Engineer: Exposed aromatic rings, interspersed with lysines and arginine, make up much of this site on a DUF3127 domain-containing protein. How does a minibinder cover the rings while accommodating the charges?

Target: MEVKGKLVKMLKLETGVSKSGKEWKKQTVVVDNGEEFNNLIAISAFGEDKIKDLNKLQEGMTVSILCNVYSREYKGKYYHNIDGYWFTQKAENEDFVTSDSNENDLPF

Starting binder: DNAANFHLSPADISFLTQPARDARDEYRRRPGEVTLDDLARELARDGSYYYGVNMTVELTEDRVRFFVGGELILEYRFPDDNQ

Modelled complex:
Amino acid sequence: MEVKGKLVKMLKLETGVSKSGKEWKKQTVVVDNGEEFNNLIAISAFGEDKIKDLNKLQEGMTVSILCNVYSREYKGKYYHNIDGYWFTQKAENEDFVTSDSNENDLPF
Amino acid sequence: DNAANFHLSPADISFLTQPARDARDEYRRRPGEVTLDDLARELARDGSYYYGVNMTVELTEDRVRFFVGGELILEYRFPDDNQ
């Protein structure tokens, strides 16, 4: 599943320890997908490599993130996860503003 | 013998840690109405049921620890966003 939009917030790194003292890490970002309602998507990256890739992005960038979307039930409540696994910035704005922008564009 | 074979995927980590963070936040909102020990016992009961193991939980304002058969299987340090 692809999530596109503006990266509006990078949350603090979450850390802990698993069995045998191995560290685990997760970082979450919030993307505004431009919808009129329910427009914020929180996406988590698990592990050092994915977090390193996520940190190539910055707040304010237009991004595209490929996600695994799944849920797990706990006491009749579903906990949803959106786990990012591929992170790209979209091409920067092409608003090359010129005062002579006579729409010389060809339709193709 | 579940402790020896207990493995946590990223999905398991999220599943255990999200309710634990909610519990800590509930304690902060209503400190006279709930205790961290009561919330930890609830988390342990539910984790034991879900995974079919003997789970115990230690919950403080700054972290949660999950144990199976006395062995630490997961520690999550809550993000410190309170300044």

Analyst: Its first helix lies against the target's Trp24, Phe46, Tyr70 and Tyr79, its second reaches Tyr74 and Lys75, and its third strand pairs with the target backbone from Thr15 to Lys19. All structures and binding effects here are computed, so they may be mistaken.

Engineer: What does Y50R do in the second helix?

Analyst: The variant is predicted to bind more tightly and becomes the template. Tyr50 only grazes the target's Arg72, whereas Arg50 packs against it and hydrogen bonds to the backbone of target Glu73. The binder's Phe15 also gains contact with target Tyr70 and Ser71. These gains apparently outweigh having like charges close together.

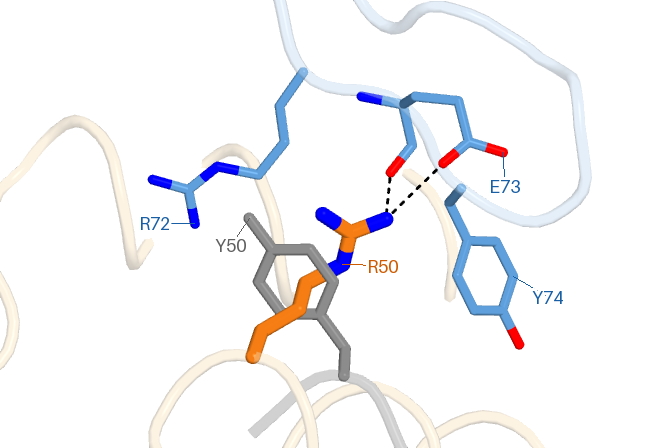
Y50R beside target Arg72, Glu73 and Tyr74, with the old side chain gray, the new one orange and target residues blue. Throughout, dashed lines are the polar contacts of just the one model drawn; the discussion ignores those that don't recur across predictions.

Engineer: And D22E+R50A, one in each helix?

Analyst: Predicted binding is weaker, with no reliable pose. The template's Asp22 forms a salt bridge with target Lys77 and a hydrogen bond with Tyr79. Glutamate keeps the charge but lengthens the reach, while alanine cannot supply Arg50's side-chain contacts. Either could be responsible.

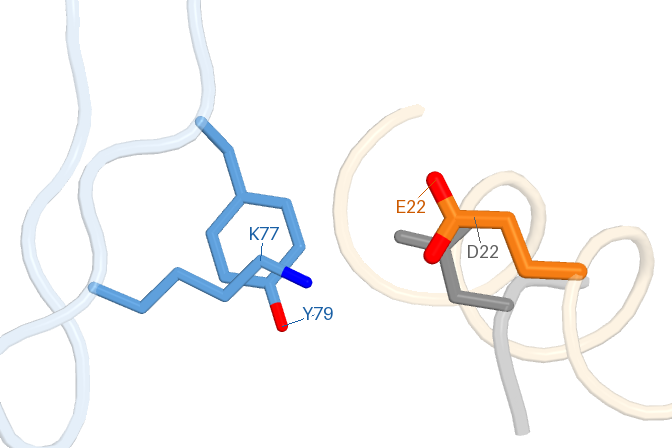
D22E with target Lys77 and Tyr79.

Engineer: What about Y51F, in the second helix?

Analyst: It is predicted to bind more weakly, and its placement becomes uncertain. Tyr51 hydrogen bonds to the target's Arg72. Phenylalanine keeps the ring without the hydroxyl, suggesting that the polar tip matters.

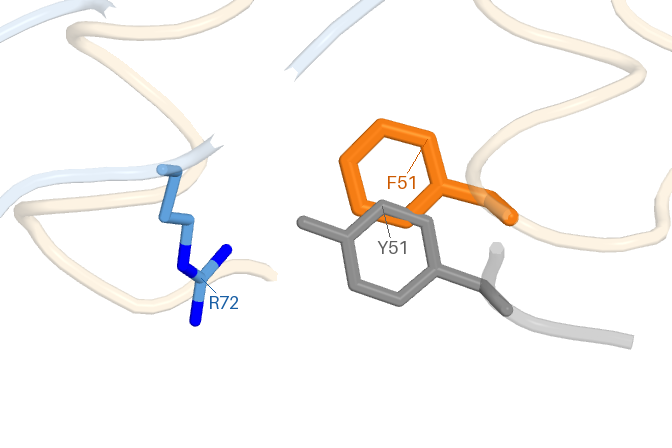
Y51F with target Arg72.

Engineer: How does A4F+A11L fare?

Analyst: The model expects much weaker binding and settles on no clear arrangement. Ala4, in the binder's opening loop, hydrogen bonds through its backbone to target Lys19, and Ala11, in the first helix, rests against target Tyr70. Larger side chains may not fit, though I cannot say at which position.

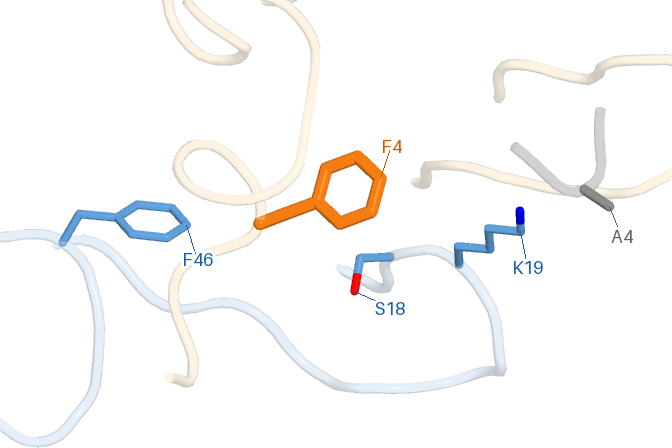
A4F, laid onto the template's pose, with target Ser18, Lys19 and Phe46.

Engineer: G47I adds a side chain to the second helix. What follows?

Analyst: Predicted binding is essentially unchanged, so the template stays. Neither glycine nor isoleucine makes lasting contact with the target, and small gains and losses elsewhere seem to cancel.

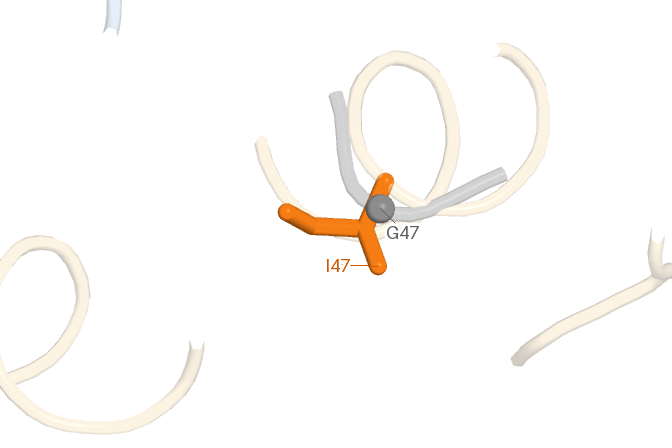
G47I, with no target residue near enough to draw.

Engineer: What happens with D22E+D46V?

Analyst: This pair is predicted to bind more weakly, without a dependable pose. It alters the binder's Asp22, partner of target Lys77 and Tyr79, and its Asp46, which lies against target Tyr74. Both variants containing D22E lose ground, which casts suspicion on it, but neither isolates it.

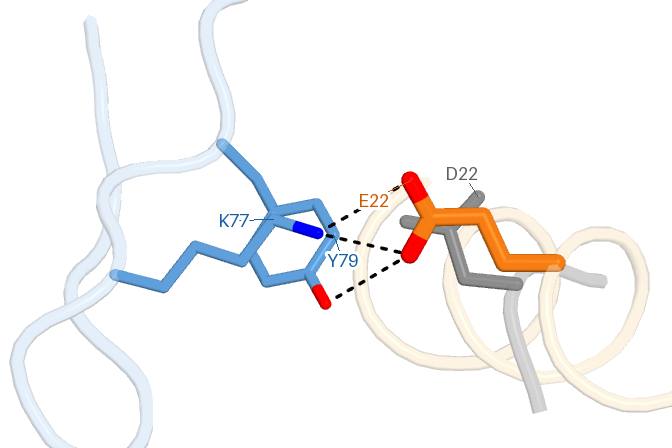
D22E with target Lys77 and Tyr79.

Engineer: And E71D, in the third strand?

Analyst: Binding is predicted to stay about the same, and the mutation is not kept. Glu71 touches the target's Lys19, while the shorter aspartate has no consistent partner. That contact probably contributes little.

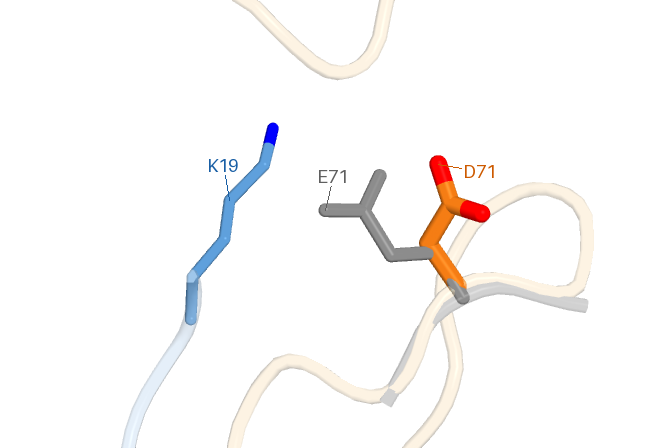
E71D with target Lys19.

Engineer: Where does F15Y+P79M lead?

Analyst: To much weaker predicted binding and an unresolved pose. The binder's Phe15 nestles among target Tyr70, Ser71, Arg72 and Tyr79, where an added hydroxyl might lack room or a partner. Its loop residue Pro79 only brushes target Glu14, but replacing proline could alter the backbone, so the cause remains open.

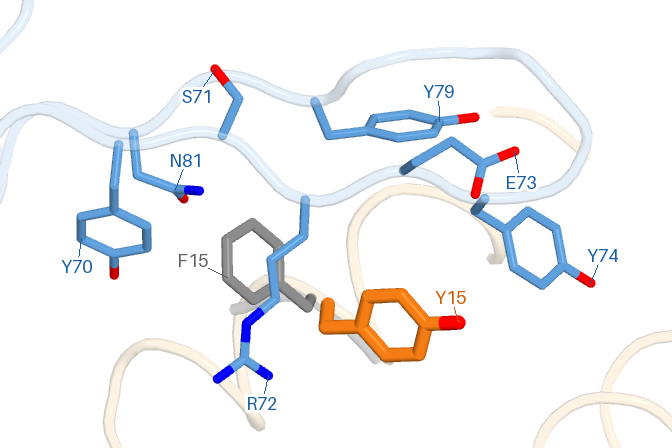
F15Y among target residues including Tyr70, Ser71, Arg72 and Tyr79.

Engineer: What about I73V, in the third strand?

Analyst: This variant is predicted to bind much more tightly, and it becomes the template. Valine keeps isoleucine's backbone hydrogen bond with target Lys19, and the binder's Phe15 gains contact with target Asn81. Both side chains are branched and suit strands. The smaller may let the binder settle better, but the contacts do not explain so large an effect.

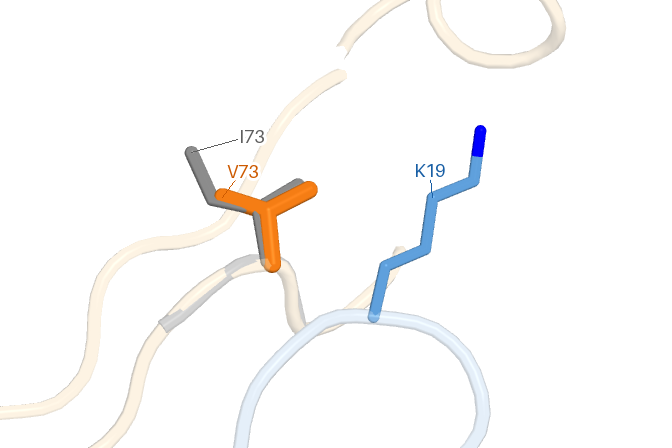
I73V with target Lys19.

Engineer: And F15E, in the first helix?

Analyst: Predicted binding is far weaker. Glutamate forms a salt bridge with target Arg72, hydrogen bonds to Asn81 and still touches Tyr79, but loses the ring's packing on Tyr70, Ser71 and Arg72. Pairing charges appears to be a poor substitute for filling this space with a broad, nonpolar ring.

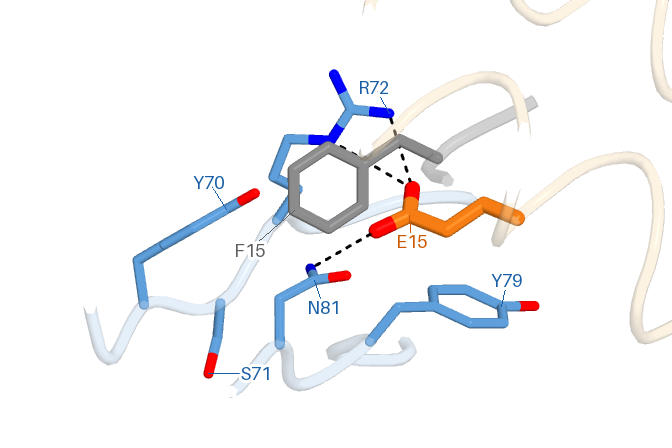
F15E with target Tyr70, Ser71, Arg72, Tyr79 and Asn81.

Engineer: How about D46F, in the second helix?

Analyst: It is predicted to bind more weakly. The new ring lies against target Tyr74, as the aspartate does, but the binder's Arg50 loses its packing on target Arg72 and its bond to Glu73. Extra bulk, or the loss of a negative charge one helical turn away, may unsettle that arginine.

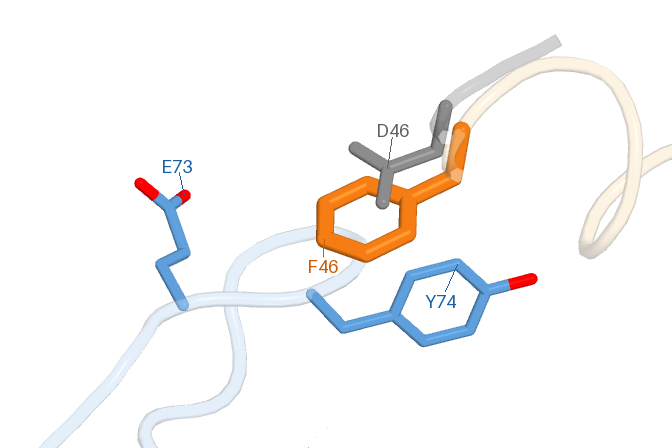
D46F with target Glu73 and Tyr74.

Engineer: What comes of R50K+V73R?

Analyst: A large drop in predicted affinity, with no trustworthy pose. Lysine keeps the charge of the binder's Arg50 but lacks its flat, hydrogen-bonding guanidinium group. Arginine at binder position 73 brings bulk and positive charge near target Lys19. Either change could disrupt the fit.

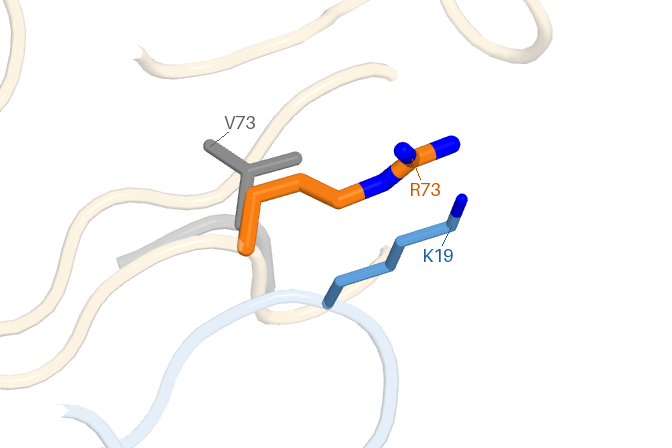
V73R with target Lys19.

Engineer: And L39R, in the second helix?

Analyst: The variant is predicted to bind much more weakly. Neither residue makes sustained contact with the target, yet the binder's Phe15 shifts from target Tyr70, Ser71 and Tyr79 toward Tyr74. Leucine may support the binder's own helix packing, which would make the effect indirect.

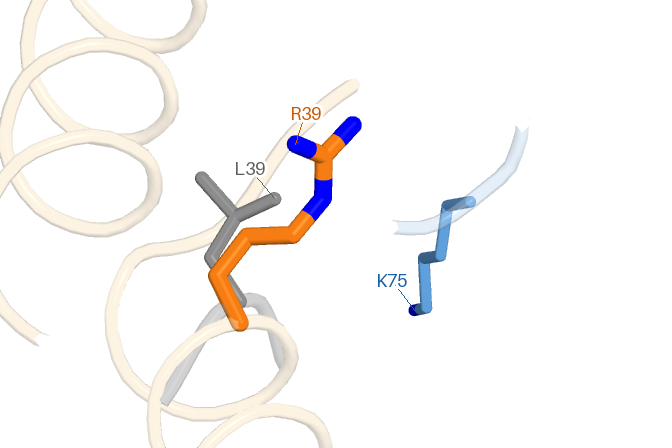
L39R with target Lys75.

Engineer: What does P10G+A11Y do to the first helix?

Analyst: Binding is expected to be far weaker, and the docking is uncertain. The binder's Pro10 sits against target Phe46, and its Ala11 against Tyr70. Glycine removes packing surface and loosens the backbone, while tyrosine may crowd a close fit. Their effects cannot be separated.

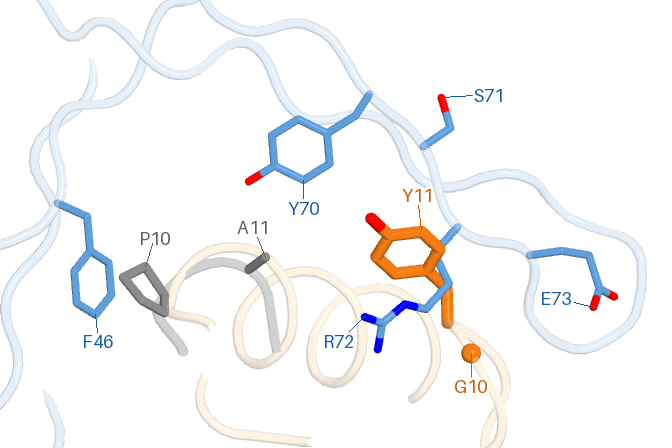
P10G+A11Y, laid onto the template's pose, with target residues including Phe46, Tyr70 and Arg72.

Engineer: And S14R, in the same helix?

Analyst: Much weaker binding is predicted, with no convincing placement. The binder's Ser14 lightly touches target Lys26 and Asn81. A long, positive side chain there plausibly meets both crowding and repulsion from the lysine.

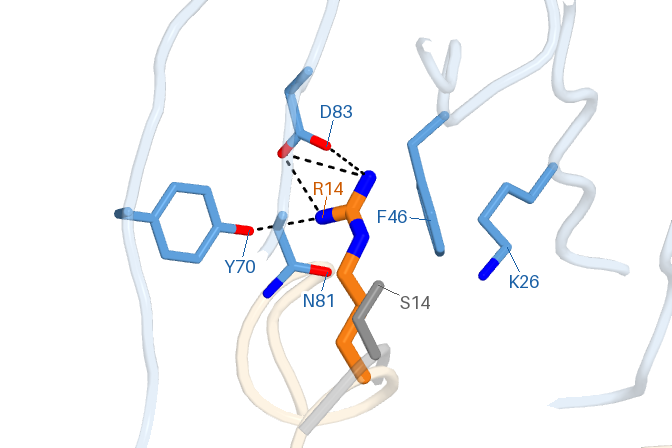
S14R with target Lys26, Phe46, Tyr70, Asn81 and Asp83.

Engineer: How does E42Y+E71A compare?

Analyst: It is predicted to bind more weakly. In the binder's second helix, Tyr42 trades glutamate's salt bridge with target Lys75 for packing on Tyr74 and Lys75. Ala71 gives up a faint contact with target Lys19. The salt bridge seems the likelier loss, although the mutations come together.

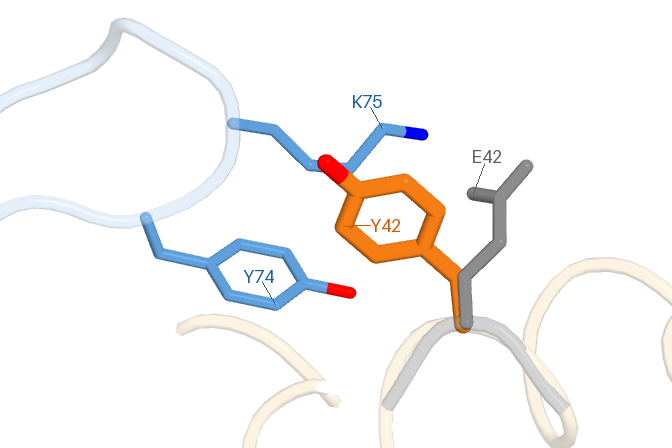
E42Y with target Tyr74 and Lys75.

Engineer: What about D46K+E75L?

Analyst: Predicted affinity falls sharply. The binder's Lys46 still touches target Tyr74, and Leu75 keeps its strand's bonds to target Val17 and Trp24, but the opening loop loses its backbone bonds to target Lys19. Making the binder more positive may suit this basic site poorly, though the contacts single out neither mutation.

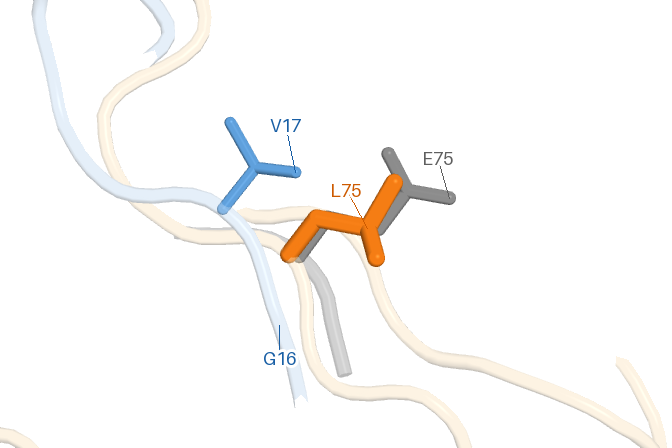
E75L with target Gly16 and Val17.

Engineer: And H7E+P19I?

Analyst: This variant is predicted to bind more tightly and becomes the template. Loop position 7 has no stable target contact before or after, while Ile19 packs on target Tyr74 and Tyr79, as proline does. The binder's Thr17 now meets target Trp24, its Gln18 bonds to the backbone of His80, and its Phe15 exchanges Tyr70, Ser71 and Asn81 for Tyr74. Removing proline may relax the first helix, and glutamate may complement the site's charge, but neither earns the credit alone.

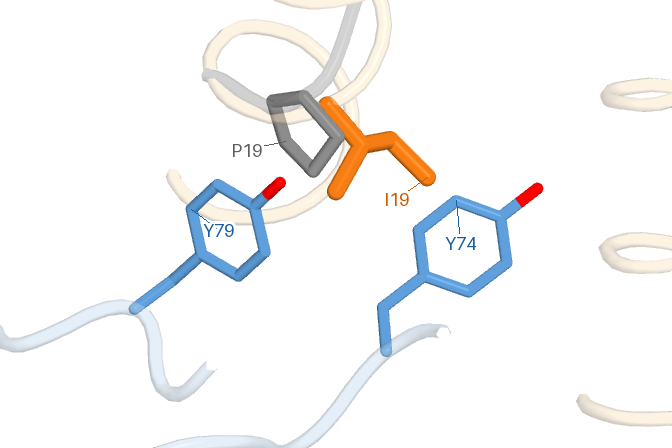
P19I with target Tyr74 and Tyr79.

Engineer: Which design comes out best overall?

Analyst: The one carrying H7E+P19I+Y50R+I73V. It is predicted to bind much more tightly than the starting binder, with a confidently modelled interface.

Final binder: DNAANFELSPADISFLTQIARDARDEYRRRPGEVTLDDLARELARDGSYRYGVNMTVELTEDRVRFFVGGELVLEYRFPDDNQ

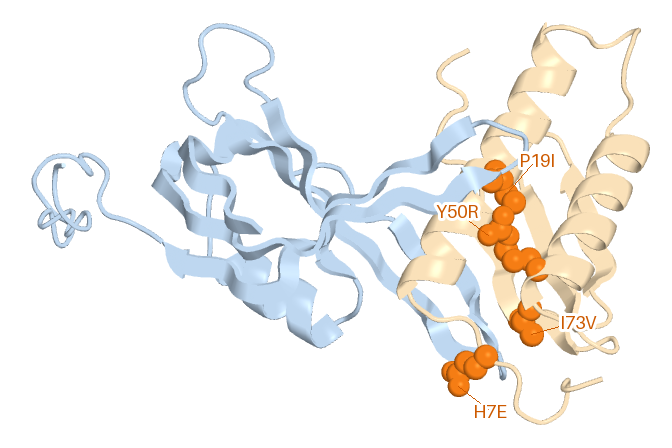
The final complex, with the target pale blue, the binder pale orange and side chains that differ from the start as orange spheres.

Engineer: So what does this target want from a binder?

Analyst: The predictions favor nonpolar packing ringed by well-placed polar groups. The binder's Phe15 and Ile19 cover target Tyr74 and Tyr79, while Pro10, Ala11 and Ile13 fit against Phe46, Tyr70 and Trp24. Its Asp12, Asp22 and Glu42 pair with target Arg72, Lys77 and Lys75, and its Arg50 and Tyr51 supply hydrogen bonds. Its third strand pairs with the target's backbone and does best with a compact valine at 73.

On the binder, they favor keeping Ser14 small, Leu39 nonpolar and aspartate at 46. They disfavor charge in place of the ring at 15, removal of the hydroxyl at 51 and arginine at 14 or 39. Bulk at 11 and a longer acid at 22 also look unfavorable, though that evidence comes only from paired mutations.